Biochemist: The target is a bacterial 4Fe-4S Mo/W bis-MGD-type domain-containing protein: MEKRDLTCIGCPLGCQITVTMENGEVTDVKGNTCPRGDKYAREEVTNPTRVVTSIVKVEGGNLAAVSVKTKDVIPKGKIFDILDEIKPVVVKAPVKIGDVIVPNVAGTGVDVIATKNIQAV

The starting nanobody, numbered sequentially like the target, is: DVQLQESGGGLVQAGGSLRLSCAASGSISSLNFMGWWRQAPGKEREFVARINKNGKTNLADSVKGRFTISIDSAENTLALQMNRLKPEDTAVYYCFAIEGRQYWGQGTQVTVSS

A model of the two together, with the target as the first chain:
Amino acid sequence: MEKRDLTCIGCPLGCQITVTMENGEVTDVKGNTCPRGDKYAREEVTNPTRVVTSIVKVEGGNLAAVSVKTKDVIPKGKIFDILDEIKPVVVKAPVKIGDVIVPNVAGTGVDVIATKNIQAV
Amino acid sequence: DVQLQESGGGLVQAGGSLRLSCAASGSISSLNFMGWWRQAPGKEREFVARINKNGKTNLADSVKGRFTISIDSAENTLALQMNRLKPEDTAVYYCFAIEGRQYWGQGTQVTVSS
């Protein structure tokens, strides 16, 4: 039997949640005040996911960098792989919001997209 | 601007092989990525494969072990070698390139008969 303590990030209450596990399976969730806390806790201990944000260098733009994010959630264990794939990318202006900067980042099936427009100069 | 032209599509029996080519205008060594997407009738576009400027490749799980992506910098061409083709690989295959902007070819039809 293994217990993991979490703070829920799904609402302002910050519920303190205890997840009980046996043989890698969740057997109990306590401390949540809403269904989102239960779902979050079960997912966090078995298959935690995140949205990743970063910046990418821009050549020829009115700004030298553009903000980017993963279009959807990705497995938490892939965060460093995702950042490693973003790191060497240098884009040429112009950049439009939603432009795919890294397709299928780290094999996740999720694209990294631009979140800001950058005009060419 | 980059202009892309696909070739090599066609009809092939299940289990067969096909090689797609994509000719690019200008130097492709300066692009962040080149690759392939595909779209089957009535379905959303599906990522197939990409290659970055350092030669590192990334393939969709559905095609790993069967497809290989490569680039010939001297010929300014991108290739997709497709082996052990299945009927579910039937789609229009689009070459893409990413510099910041995306560039797309017109697509080439691949049909895999059972």

Structural biologist: Every structure and outcome here is a model's prediction, not a measurement.

Biochemist: What would you expect from a binder with N to R at position 58, L to I at 59, F to W at 96 and E to R at 99?

Structural biologist: Weaker binding is predicted. No reliable pose emerges. In the starting design, the binder's N58 hydrogen-bonds to target N104, with L59 grazing it, F96 rests on target P103, and E99 salt-bridges to target K92. Arginine could repel that lysine, but the edits can't be separated.

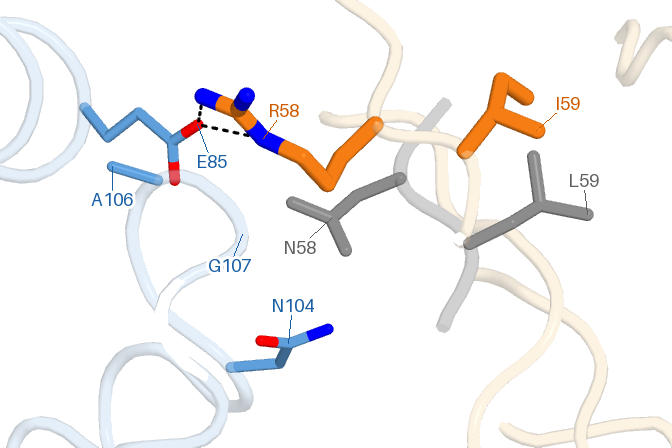
N to R at 58 and L to I at 59 near target N104, A106 and G107, with old side chains gray, new ones orange and target residues blue. These views use one predicted model apiece and draw its polar contacts as dashes; only those that persist from model to model count as bonds in the text.

Biochemist: Are F to L at position 33 and I to S at 98 predicted to make it bind better?

Structural biologist: No, predicted binding is far worse, with no dependable placement. F33 in CDR1 covers target V89, V102 and P103, and I98 in CDR3 also meets P103. Smaller side chains plausibly leave this hydrophobic patch underfilled.

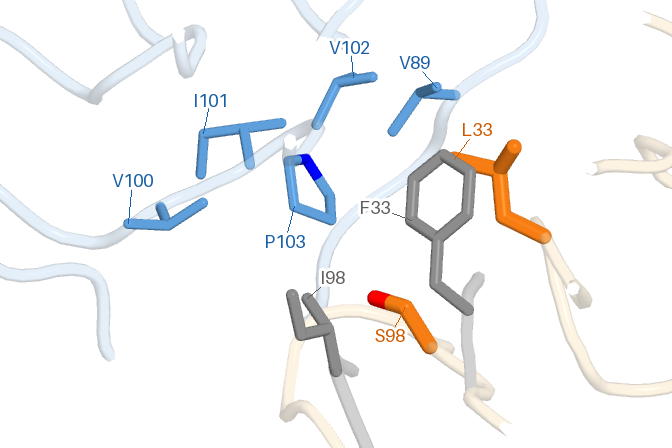
F to L at 33 and I to S at 98, with target V89, V102 and P103.

Biochemist: Is weaker binding predicted for R to K at position 50?

Structural biologist: No, comparable binding is expected. In this CDR2 position, lysine keeps arginine's salt bridge to target E85, its packing on P103 and its hydrogen bonds to the P103 and N104 backbone. The binder's F47 loses contact with P103, and its N58 loses a backbone bond to N104. The starting design remains the current lead.

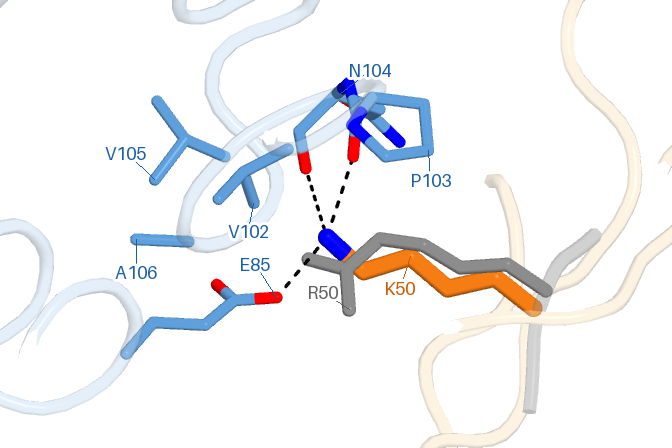
R to K at 50, with target E85, P103 and N104.

Biochemist: How does predicted binding change with N to I at position 32, R to N at 50, L to S at 59 and R to V at 101?

Structural biologist: It erodes sharply in the prediction, and the pose is uncertain. Asparagine at 50 has no charge to pair with target E85, and isoleucine can't reproduce a side-chain hydrogen bond from N32, which bonds to the target's V90 backbone. Either could matter; L59 and R101 only brush the target.

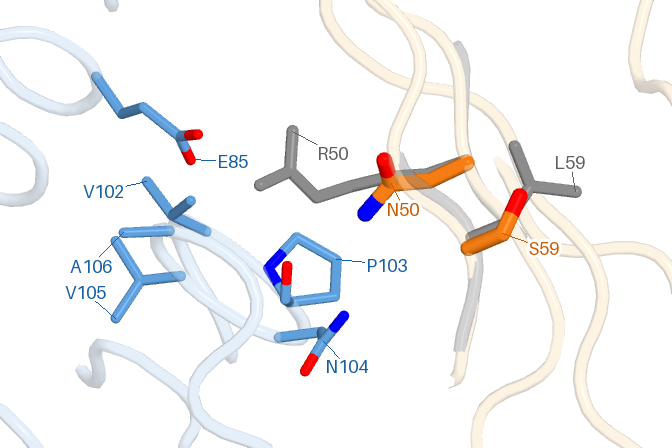
R to N at 50 and L to S at 59, laid onto the earlier pose, with target E85, P103 and N104.

Biochemist: What would you anticipate from N to M at position 32, F to M at 33, R to F at 50 and E to D at 99?

Structural biologist: A steep predicted decline, without a trustworthy pose. Phenylalanine at 50 offers neither the charge for target E85 nor side-chain donors for the nearby backbone, and position 33 loses its ring. Both are suspects, though neither is isolated.

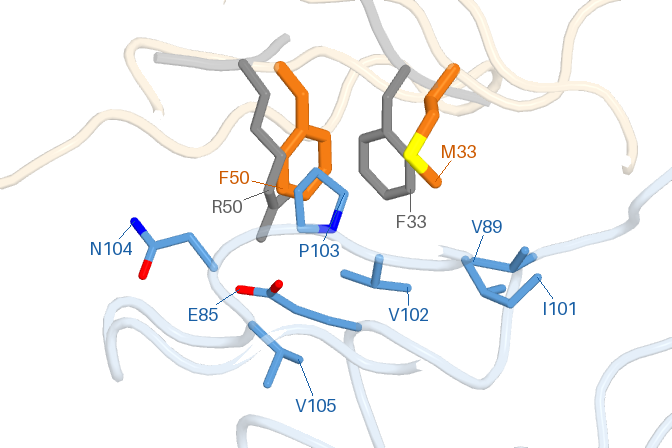
R to F at 50 and F to M at 33, with target E85, V89 and P103.

Biochemist: What would you expect from I to Y at position 98 alone?

Structural biologist: Much weaker binding is predicted. The model can't settle on a pose. Isoleucine packs against target P103, and I infer that a long ring with a polar tip doesn't fit that space.

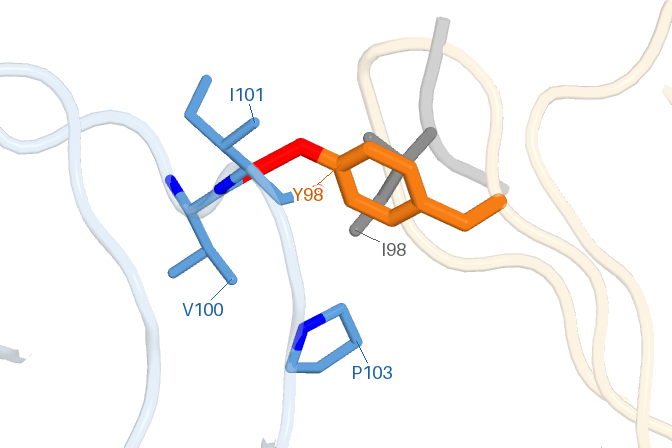
I to Y at 98, with target V100, I101 and P103.

Biochemist: Does predicted binding improve with R to K at position 50, N to Q at 58, F to M at 96 and E to D at 99?

Structural biologist: Yes, predicted binding goes up, making this variant the current lead. K50 keeps the salt bridge to target E85 and both backbone bonds. The longer Q58 trades its bonds with target N104 for packing on A106 and a bond to the G107 backbone. M96 still meets target P103, and the binder's D99 keeps the salt bridge to K92 but loses the backbone bond and packing there. The binder's F33 also gains contact with E85. Lysine alone makes little difference, so the gain presumably involves the other edits.

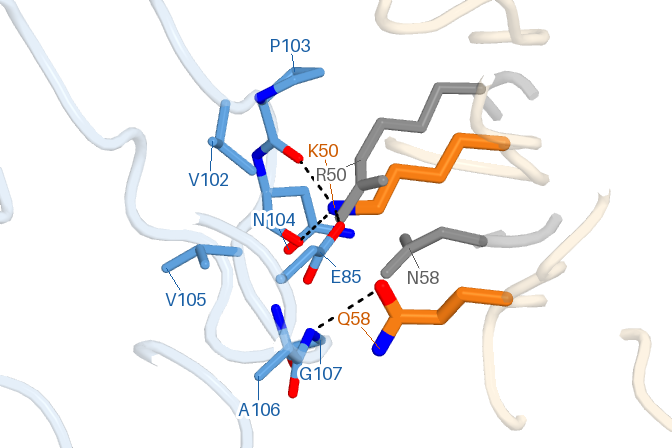
R to K at 50 and N to Q at 58, with target E85, N104, A106 and G107.

Biochemist: Is weaker binding predicted for F to Y at position 33, N to I at 52, K to N at 53 and D to Y at 99?

Structural biologist: Yes, far weaker binding is predicted, and no pose is convincing. The variant removes an acid paired with target K92, adds a hydroxyl to the ring covering the hydrophobic patch, and shortens K53, which bonds to the target's P88 backbone. N52 only skims P88. Blame can't be assigned to one edit.

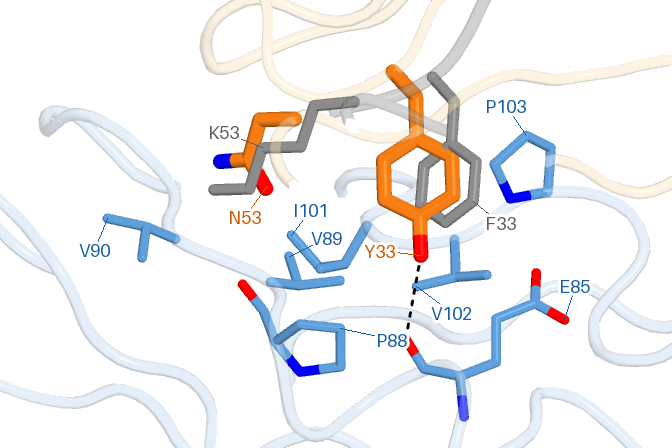
F to Y at 33 and K to N at 53, with target P88, V89 and P103.

Biochemist: Briefly, what do S to D at position 30 and N to A at 32 do?

Structural biologist: They boost predicted binding, and both join the current lead. In CDR1, S30 has no lasting contact, whereas D30 lies against target K92, an acid beside a base. A32 gives up asparagine's packing on target V89 and bond to V90, keeping only light contact. Meanwhile, the binder's D99 regains a backbone bond to K92, and its R101 forms a salt bridge with the target's D99. Either edit could be responsible.

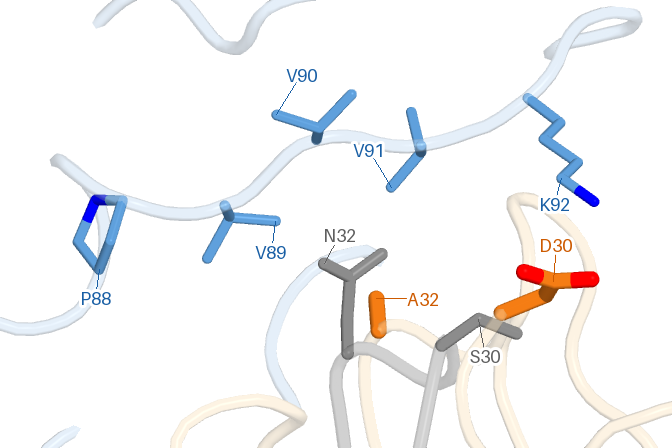
N to A at 32 and S to D at 30, with target V89, V90 and K92.

Biochemist: And if you tried D to S at position 30 with I to P at 98?

Structural biologist: A large predicted decline, with no reliable pose. Serine removes the acid beside target K92, while proline replaces a side chain now packed on target V100 and P103 and may distort CDR3.

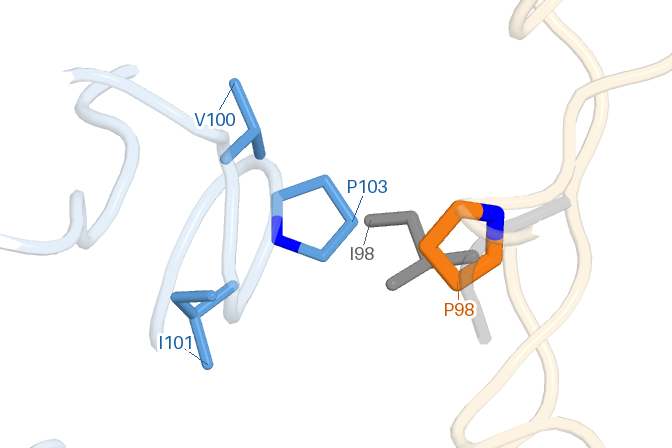
I to P at 98, laid onto the earlier pose, with target V100, I101 and P103.

Biochemist: What would you expect from A to L at position 32, F to Y at 33, Q to N at 58 and Q to M at 102?

Structural biologist: The prediction is much weaker binding. The binder's placement is unresolved. Leucine might crowd target V89 to V91, and tyrosine again adds polarity at the hydrophobic patch. Q58 touches the target only lightly by now, while Q102 rests on target V100. The individual effects are unknown.

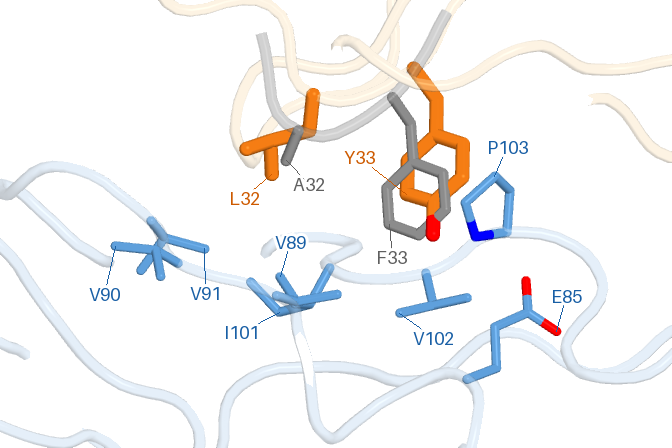
F to Y at 33 and A to L at 32, with target V89, V90, V91 and P103.

Biochemist: Is L to F at position 31 predicted to make it bind better?

Structural biologist: Yes, predicted binding rises, and the current lead takes this edit. Neither residue makes sustained contact with the target, so contacts don't explain it. An effect on CDR1's shape is only a guess.

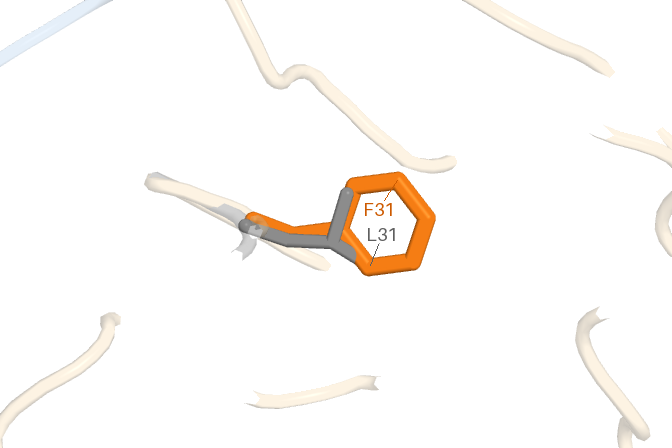
L to F at 31, with no target residue close enough to draw.

Biochemist: Is weaker binding predicted for I to V at position 98?

Structural biologist: Yes, weaker binding is predicted. Valine touches target I101 but loses isoleucine's packing on V100 and P103. Since tyrosine also fares poorly, the site seems to need a close match in size and shape.

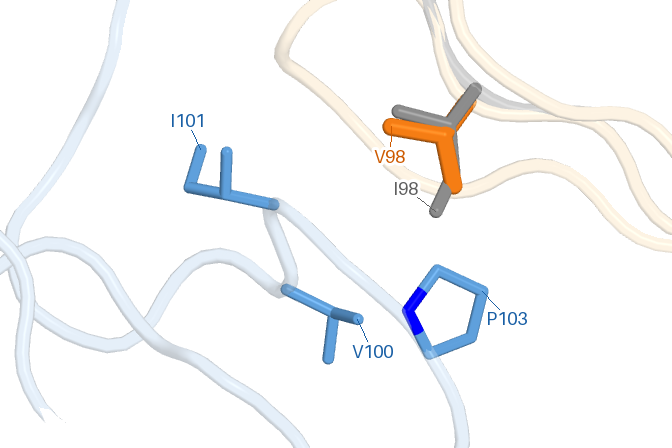
I to V at 98, with target V100, I101 and P103.

Biochemist: How does K to R at position 50 change predicted binding?

Structural biologist: It greatly erodes predicted binding. Arginine keeps the salt bridge to target E85 and the P103 backbone bond, and adds packing on P103. It loses the N104 backbone bond, although the binder's Q58 gains a bond to N104. Those shifts hardly explain so large a drop. The two residues are comparable in the starting design, so the preference apparently depends on the other edits.

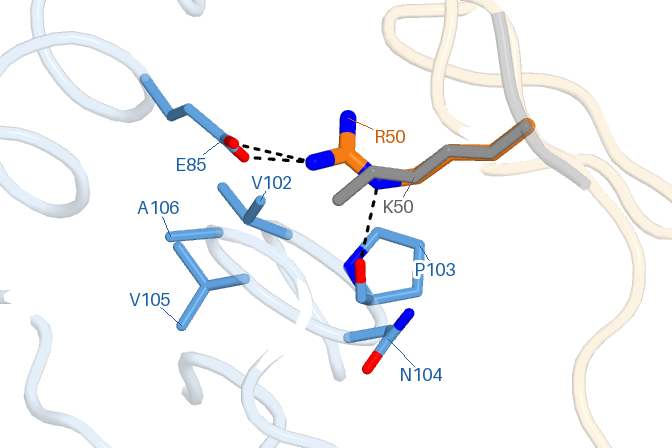
K to R at 50, with target E85, P103 and N104.

Biochemist: What would you anticipate from G to P at position 100?

Structural biologist: A large predicted decline. Both residues just brush the target around K92, P94 and V100. The binder's Q102 loses its packing on target V100, while its Q58 gains a bond to the G107 backbone. Contacts explain little; perhaps CDR3 needs a backbone shape that glycine allows and proline forbids.

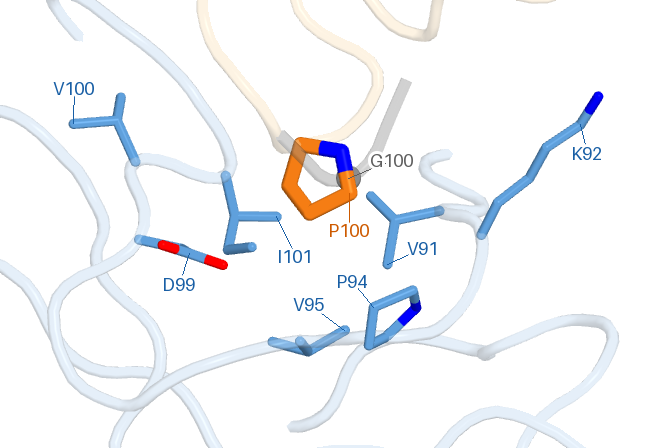
G to P at 100, with target K92, P94 and V100.

Biochemist: What would you expect from A to G at position 32, F to M at 33, K to I at 56 and D to N at 99?

Structural biologist: Far weaker binding is predicted, with no dependable pose. The ring over target V89, V102 and P103 goes, as does a negative charge near K92, and glycine may loosen CDR1. K56 has no regular target contact. No single cause stands out.

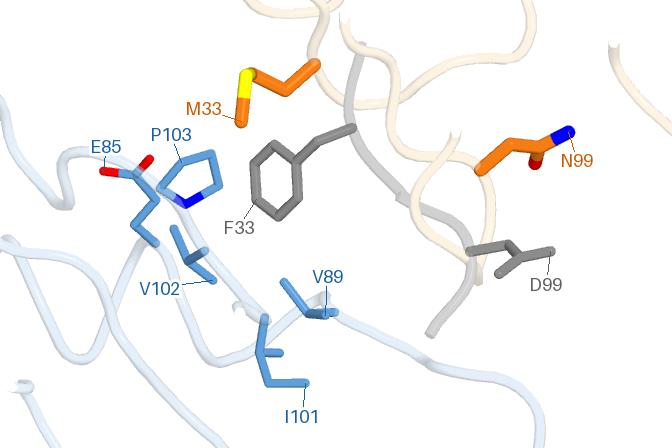
F to M at 33 and D to N at 99, with target V89, V102 and P103.

Biochemist: Which design is best overall?

Structural biologist: The variant that adds F31, carrying D30, A32, K50, Q58, M96 and D99 as well. It has a confident modelled interface and is predicted to bind far better than the start.

Its sequence is: DVQLQESGGGLVQAGGSLRLSCAASGSISDFAFMGWWRQAPGKEREFVAKINKNGKTQLADSVKGRFTISIDSAENTLALQMNRLKPEDTAVYYCMAIDGRQYWGQGTQVTVSS

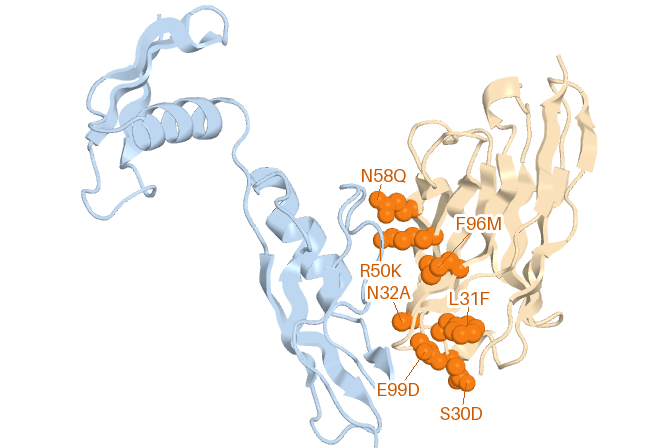
The final complex, with the target pale blue, the binder pale orange and side chains that differ from the start as orange spheres.

Biochemist: What does this target want from a binder?

Structural biologist: The predictions favor hydrophobic cover for target P103, supplied by the binder's F33, W37, M96 and I98. F33 extends that cover to target V89 and V102, I98 and Q102 meet V100, and F47 meets N104. Isoleucine at 98 is well supported by single edits. Every variant replacing F33 fares badly, though always alongside other edits.

Around that core, they favor a positive side chain at binder position 50 for target E85 and the P103 and N104 backbone, specifically lysine in the final design. Target K92 is served by a salt bridge from the binder's D30 and a backbone bond from its D99. F31 is also favored, without direct contact.

The predictions argue against resizing 98, putting proline at 100 and, less conclusively, removing the charges facing target E85 and K92.